# Antibody Fv variants modelled against a pathogenicity island protein

Target, pathogenicity island protein: MEFIGFADAQEFIKISGISEWHFEREVCANAEFRKTCMFRFGKGGKRYIEIEPALKFIKENILIRETDL

Starting Fv, with heavy (HC) and light (LC) chains each numbered sequentially: VH: QVQLQESGPGLVKPSETLSLTCTVSGGSVDGHFLSWIRQPPGKGLEWIGYIFGSDSQQYNPSLKSRVTISVDTAKNQFSLNLNSVTAADTAVYYCARSSDPDPETNLRLHNFAVWGQGTPVTVSS VL: DIVMTQSPLSLPVTPGEPASMSCRSSQSLVDAKGINFLDWYLQKPGQSPQLLIYLASKRFSGVSDRFSGSGSGTNFTLKISRVEAEDVGVYYCMQDFQAPITFGPGTKVDIK

Modelled complex:
């Protein structure tokens, strides 16, 4: 099953397998992630993450391949 | 200048709920970790928890069953509710707001860049 | 939970002289990128805590360059190059490497 559409922050944390702590510290702190993958209906509203681009972004730009450590 | 001010009752009876509000001025609640920290008389600091936005929160496991932190963006306020208090909950309660992301690392830090003045709360019959 | 310890717990100081205090954590605070998630706070008598140092060595905005932080992993040091009377208070280290956030017990700095 492909991941399509948007998830709110709590559902995206669950889907991604990334802890809330790392999601906020590492992923949401990334300005390009917020620009390209993260959306709101308005100020103060829930954060919605476009699932497929977000998972790709995290894999390519945030997580480190185990063999590269 | 960002300023934080705690408000709420200074005396709470055992088994009741402690409710505090932090009002933010000169800056926004949005885009920052919003935290509560407490300090029992003559003792050190204890992190209670944080909220980020309206949708992400973490609590100290020692308090998790009794605590709720919430944010009201329209009022530029965030709040603490601590249920079923005992004498052990007597402390000065601080609210705090995190810094902007660190410009060198771009990390959003779980720090306490701005603090309220603190509000003493006594739990007593 | 990460346990934070500090020494000394009481540090008498003389104005104009250097002072140094240490903080240790029960596990490493450094991530894979070499970033240390350790803060220092000062609580002056009768006041709220204030942030001095974050990420082990970076001075927060408005903090005097008399304060410097160093260390990595589990062992950290705060130094005051020339103590002033306004530096009196309790210095807390804090880790935000992982939840729950935890503080050290504090080093109380007093004038001799």
């Amino acid at each position: 099953m492909e991941f399509i559409g948007f998830a709110d922050a709590q559902e995206f944390i669950k889907i991604s397998g990334i802890s809330e702590w790392h999601f906020e510290r590492e992923v949401c702190a990334n300005a390009e992630f917020r620009k390209t993958c993260m959306f709101r209906f308005g100020k103060g509203g829930k954060r919605y993450i476009e699932i497929e681009p977000a998972l790709k972004f995290i894999k390519e730009n945030i997580l480190i391949r185990e063999t590269d450590l | 200048q960002v300023q934080l001010q705690e408000s709420g009752p200074g005396l709470v009876k055992p088994s009741e709920t402690l409710s505090l509000t932090c009002t933010v001025s000169g800056g926004s609640v949005d885009g920052h970790f919003l935290s509560w920290i407490r300090q029992p008389p003559g003792k050190g600091l204890e992190w209670i928890g944080y909220i980020f936005g309206s949708d992400s929160q973490q609590y100290n496991p020692s308090l998790k069953s009794r605590v709720t932190i919430s944010v009201d963006t329209a009022k530029n306020q965030f709040s603490l509710n601590l249920n079923s208090v005992t004498a052990a909950d007597t402390a000065v309660y601080y609210c705090a707001r995190s810094s902007d992301p660190d410009p060198e690392t771009n990390l959003r830090l779980h720090n306490f860049a701005v603090w309220g003045q603190g509000t003493p709360v006594t739990v007593s019959s | 939970d990460i346990v934070m310890t500090q020494s000394p717990l009481s540090l008498p100081v003389t104005p104009g002289e250097p002072a140094s205090m240490s903080c240790r954590s029960s596990q490493s605070l450094v991530d894979a990128k070499g970033i240390n998630f350790l803060d220092w706070y000062l609580q002056k008598p009768g006041q709220s805590p204030q942030l001095l140092i974050y990420l082990a060595s970076k001075r927060f905005s408005g903090v005097s360059d008399r304060f410097s932080g160093s260390g990595s992993g589990t062992n950290f040091t705060l130094k005051i190059s020339r103590v002033e009377a306004e530096d009196v208070g309790v210095y807390y280290c804090m880790q935000d490497f992982q939840a729950p956030i935890t503080f050290g017990p504090g080093t109380k700095v007093d004038i001799k």

All structures and binding effects described here were computed, and however plausible they seem, none was measured.

## 1. LC A99P

LC A99P greatly improved predicted binding over the starting design and became the template. In CDR-L3, both alanine and proline packed against target W21. The proline ring may offer the indole a broader nonpolar surface while also stiffening the loop. Elsewhere, HC S56 gained packing on target E20, while the HC D55 hydrogen bond to the target R47 backbone and the LC K33 salt bridge to target E26 were lost.

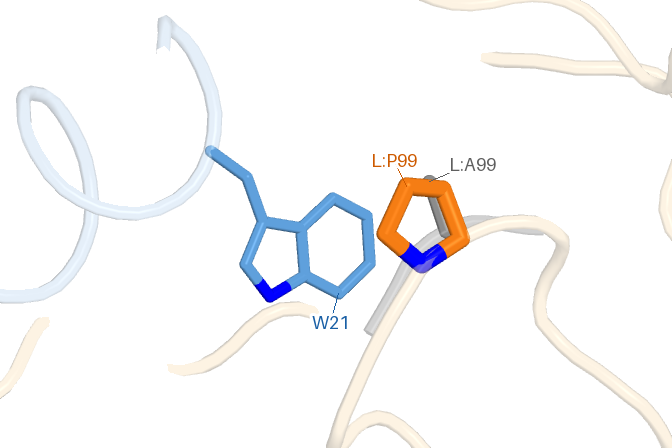
LC A99P beside target W21, with the old side chain in gray, the new one in orange and target residues in blue. The close-ups each come from a single predicted structure, whose polar contacts are dashed; some don't hold up in repeat predictions, and the text doesn't count them.

## 2. HC F52I + LC D96S

The calculation favored HC F52I + LC D96S, and both replacements entered the template. In CDR-H2, isoleucine kept the phenylalanine's packing on target E24 but no longer reached target R47. In CDR-L3, the backbone hydrogen bond of position 96 shifted from target R25 to W21. HC R108 gained a salt bridge to target E24 and packing on C28, and HC D55 recovered its bond to the target R47 backbone. Removing a carboxylate may suit this glutamate-rich surface, but neither replacement was tested alone.

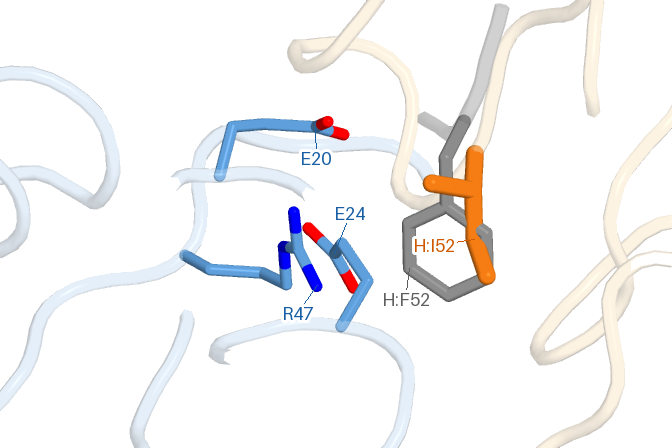
HC F52I with target E20, E24 and R47.

## 3. HC H110I

HC H110I was predicted to destabilize the complex severely and was not kept. The CDR-H3 histidine had packed on both target W21 and R25, whereas isoleucine reached only W21. HC Y50 also lost its hold on target E20, and HC D55 its bond to the target R47 backbone. A branched aliphatic group probably fits this site less well than a flat, polar ring.

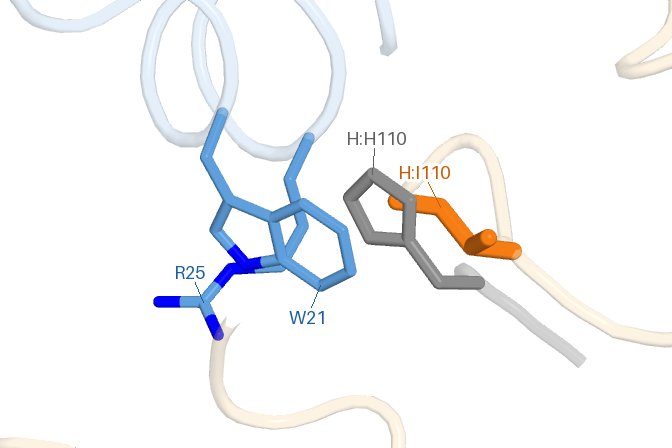
HC H110I with target W21 and R25.

## 4. HC H110M

HC H110M ranked far lower than the template. Methionine likewise touched target W21 without the histidine's packing on R25. Nearby, HC L107 lost its packing on target R25, and LC S96 its backbone bond to target W21. A flexible side chain was apparently no substitute for the imidazole, even with the salt bridge from LC K33 to target E26 restored.

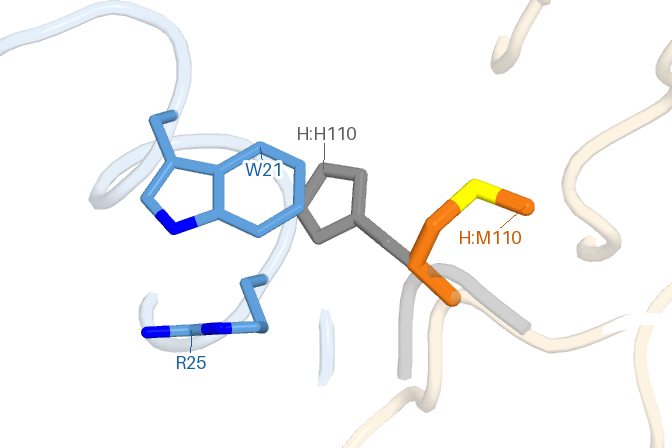
HC H110M with target W21 and R25.

## 5. HC Y50D + HC I52Y

Predicted binding was sharply reduced by HC Y50D + HC I52Y. In the template, HC Y50 hydrogen-bonded to target E20 and packed on E20 and W21, while HC I52 rested on target E24. The mutant could not be placed reliably on the target, so its contacts are unknown. Aspartate might repel the glutamates and tyrosine might crowd the site, but the two effects could not be separated.

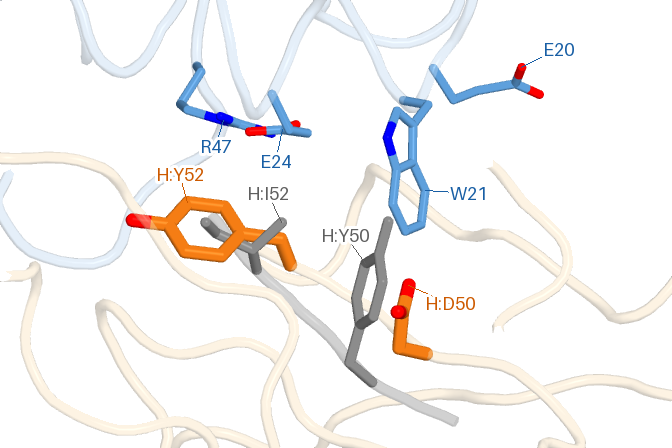
HC Y50D + HC I52Y with target E20, W21, E24 and R47.

## 6. LC F97L

LC F97L left predicted binding essentially unchanged, and the template stayed as it was. This CDR-L3 position hydrogen-bonded to target W21 and R25 through its backbone, before and after the replacement. Such bonds do not require an aromatic side chain, which probably explains the tolerance. The LC K33 salt bridge to target E26 reappeared without evident benefit.

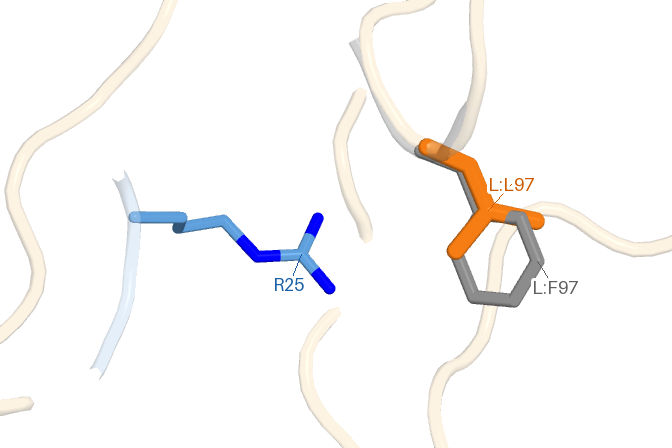
LC F97L with target R25.

## 7. HC R108K

HC R108K was disfavored by the calculation. The CDR-H3 arginine had formed a salt bridge with target E24, packed on C28 and hydrogen-bonded to the C28 backbone. Lysine lost these, retaining only the backbone bond to target R25 and packing on R25 and A29. Although it avoided the like charges of target R34 and R47, it apparently could not replace the reach and hydrogen bonding of the guanidinium group.

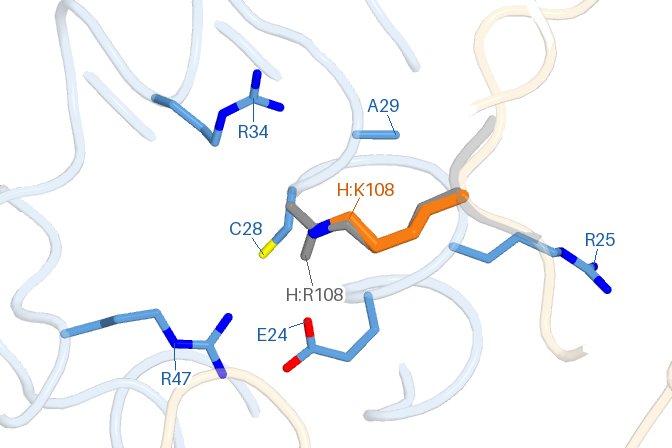
HC R108K with target E24, R25, C28, A29, R34 and R47.

## 8. HC Y50F

HC Y50F was predicted to be harmful and was dropped. Phenylalanine preserved the packing on target W21 but lost both the hydrogen bond and the packing to target E20. Since the residues differ only by a hydroxyl, that group appears to matter as a donor to the glutamate.

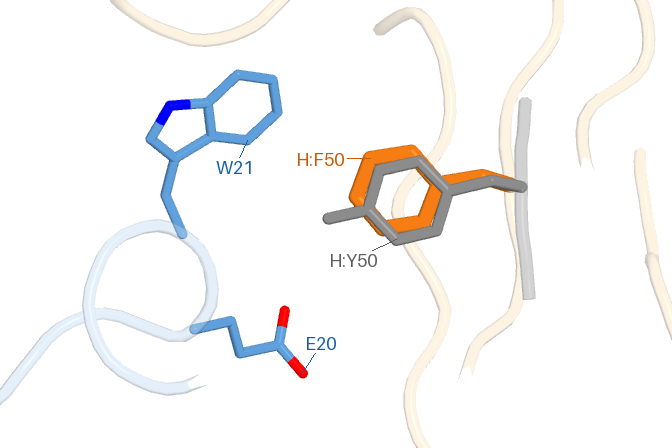
HC Y50F with target E20 and W21.

## 9. HC L107F + LC F37Y

Together, HC L107F + LC F37Y were predicted to be harmless, but neither was carried forward. In CDR-H3, phenylalanine packed on target R25 and E26 as leucine had. In CDR-L1, tyrosine kept the phenylalanine's packing on target R25, and its hydroxyl found no hydrogen-bond partner on the target. Conserved packing fits the neutral result, although opposing effects could have cancelled.

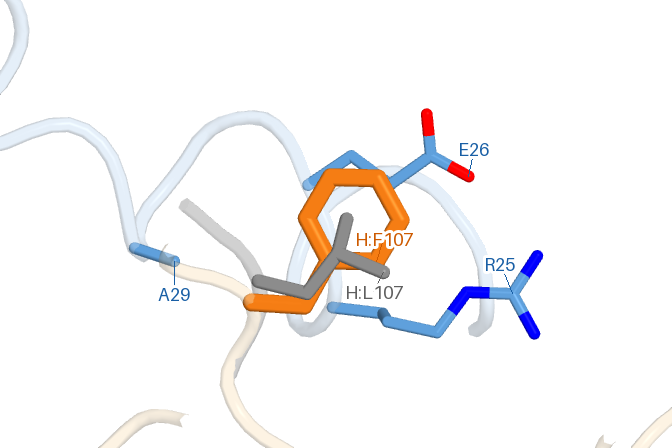
HC L107F with target R25, E26 and A29.

## 10. HC L107N

With HC L107N, predicted binding was greatly reduced. Leucine had lain across target R25 and E26, but asparagine packed only on R25. These charged residues have aliphatic stems, which a large nonpolar group probably covers better than a polar amide does. The return of the LC K33 salt bridge to target E26 did not compensate.

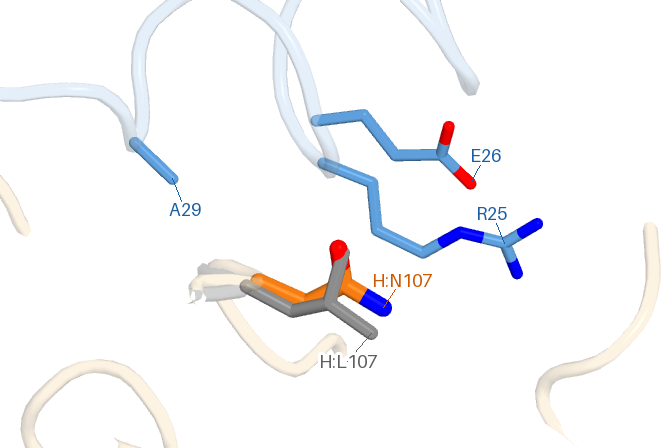
HC L107N with target R25, E26 and A29.

## 11. HC H110F

The calculation strongly disfavored HC H110F. Phenylalanine kept the packing on target W21 and lost that on R25, as isoleucine and methionine had. HC Y50 again lost its contacts with target E20, although HC Q57 gained a backbone bond to that residue. Aromaticity alone was thus insufficient, suggesting that the compact shape or polarity of histidine suits this site.

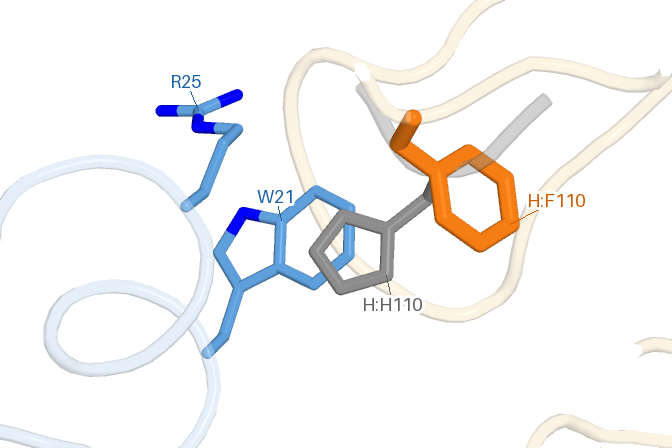
HC H110F with target W21 and R25.

## 12. LC P99G

LC P99G ranked far below the template. Where proline had packed on target W21, glycine only grazed it, and HC Q58 lost its hydrogen bond to target E20. Removing the ring probably both uncovered the indole and loosened CDR-L3.

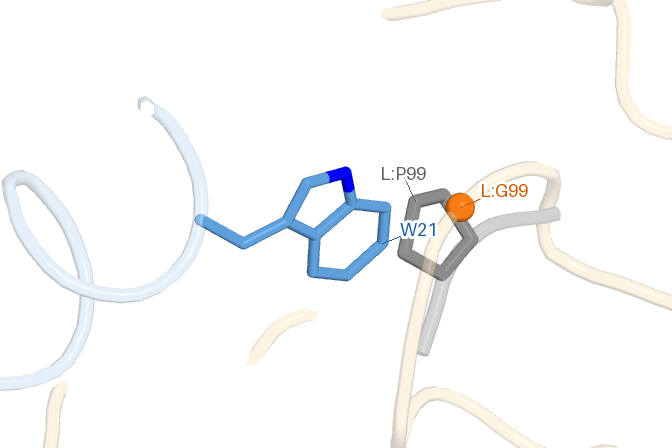
LC P99G with target W21.

## 13. HC Q58I

HC Q58I was predicted to destabilize the complex and was set aside. This CDR-H2 replacement exchanged a hydrogen bond to target E20 for packing on E20 and W21. HC Y50 also lost its hydrogen bond and packing to target E20, while HC Q57 gained a backbone bond there. The carboxylate seems better served by polar side chains than by added hydrophobic contact.

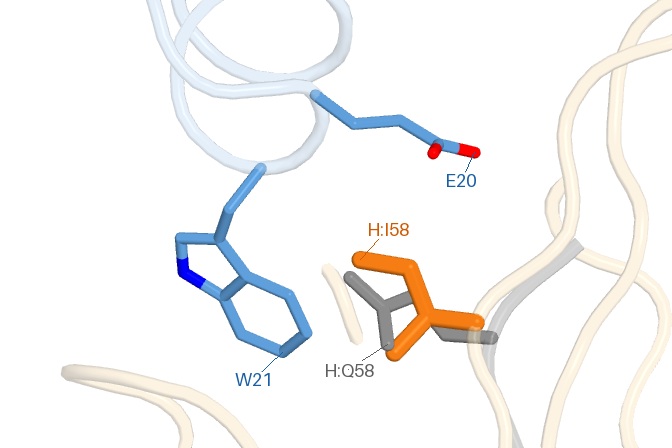
HC Q58I with target E20 and W21.

## 14. LC P99F

A large reduction in predicted binding followed LC P99F. Phenylalanine gave up the proline's packing on target W21 and only brushed E20. HC Y50 lost its packing on both of those target residues, although LC F37 now touched W21. The larger ring probably did not fit and disturbed its neighbours. With the alanine and glycine results, this suggested a snug site suited to a compact, rigid residue.

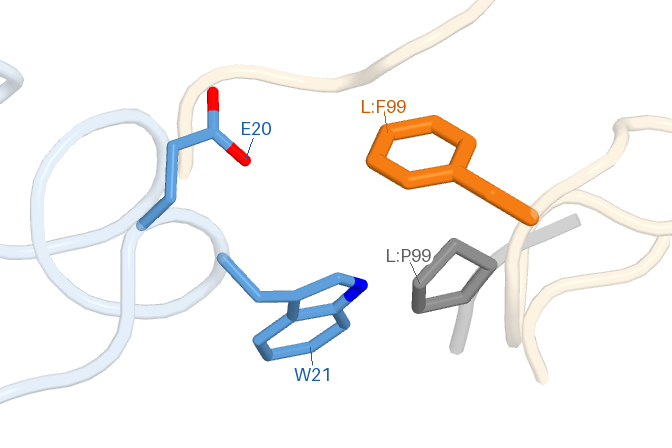
LC P99F with target E20 and W21.

## 15. HC S56D

HC S56D was predicted to be very harmful. The CDR-H2 serine had hydrogen-bonded to target E20 and E24. Aspartate lost these bonds and brought its negative charge close to E24, while HC Q58 lost its bond to target E20. A new salt bridge from the aspartate to target R47 apparently could not offset replacing a donor with a like charge.

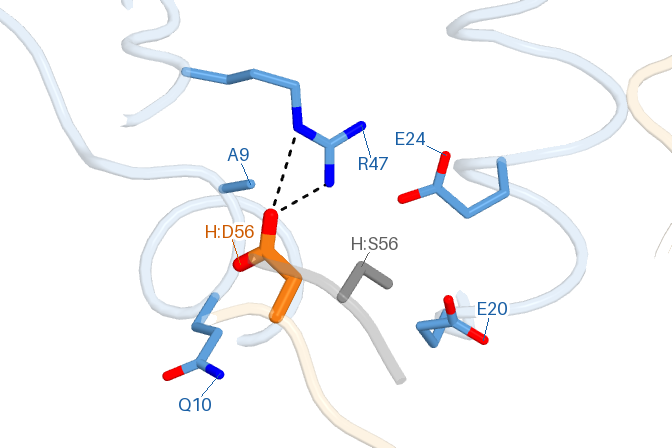
HC S56D with target A9, Q10, E20, E24 and R47.

## 16. HC L107T

HC L107T ranked much lower than the template. Like asparagine, threonine kept the leucine's packing on target R25 but lost that on E26. A new hydrogen bond from HC H110 to target R25 did not make up the difference. Both polar replacements pointed to a need for enough nonpolar bulk to span the two target residues.

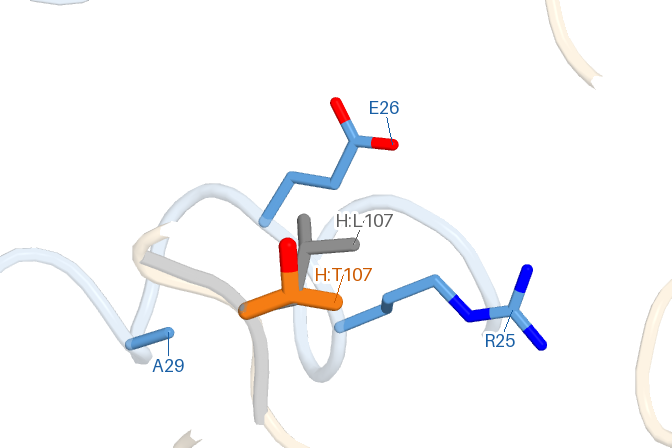
HC L107T with target R25, E26 and A29.

## 17. HC G53Y

Predicted binding was improved by HC G53Y, which joined the template. The CDR-H2 glycine had made only marginal contact with target R40, G45 and R47, whereas tyrosine packed on M38, R40 and R47. The ring probably filled vacant space, and aromatic faces pair well with methionine and arginine. HC Q58 gained packing on target E20. HC R108 lost its salt bridge to target E24, but also moved clear of the like charge of target R47.

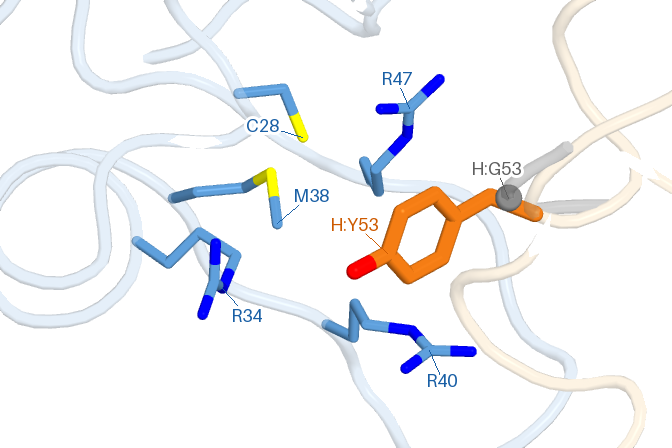
HC G53Y with target C28, R34, M38, R40 and R47.

## Final design

The best design combined HC F52I + HC G53Y + LC D96S + LC A99P. Its predicted binding was greatly improved over the start, and its interface was modelled with confidence.

Final sequence: VH: QVQLQESGPGLVKPSETLSLTCTVSGGSVDGHFLSWIRQPPGKGLEWIGYIIYSDSQQYNPSLKSRVTISVDTAKNQFSLNLNSVTAADTAVYYCARSSDPDPETNLRLHNFAVWGQGTPVTVSS VL: DIVMTQSPLSLPVTPGEPASMSCRSSQSLVDAKGINFLDWYLQKPGQSPQLLIYLASKRFSGVSDRFSGSGSGTNFTLKISRVEAEDVGVYYCMQSFQPPITFGPGTKVDIK

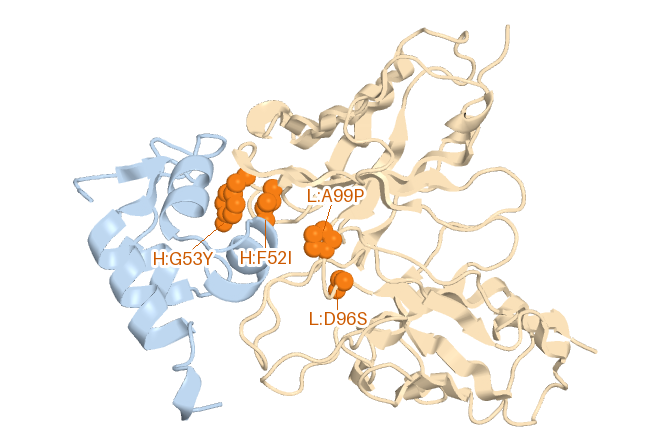
The final complex, with the target in pale blue, the binder in pale orange and side chains that differ from the start as orange spheres.

## What the predictions favor

Around target W21, R25 and E26, the predictions favored closely fitted packing: proline at LC 99, histidine at HC 110 and a large nonpolar residue at HC 107. LC 96 and LC 97 contributed backbone hydrogen bonds, and LC 97 tolerated leucine.

At target E20 and E24, the calculation preferred the neutral hydrogen-bond donors HC Y50, HC S56 and HC Q58. Isoleucine at HC 52 and serine at LC 96 were supported only as a pair. Arginine outranked lysine at HC 108, and tyrosine at HC 53 usefully covered target M38, R40 and R47.

The predictions argued against removing donors from target E20, adding negative charge beside E24, placing short polar residues at HC 107, or exchanging HC H110 for a hydrophobic residue. Glycine and phenylalanine were both disfavored at LC 99. No salt bridge gained in these mutants was by itself a reliable sign of better predicted binding, which more often followed close packing and intact hydrogen bonds.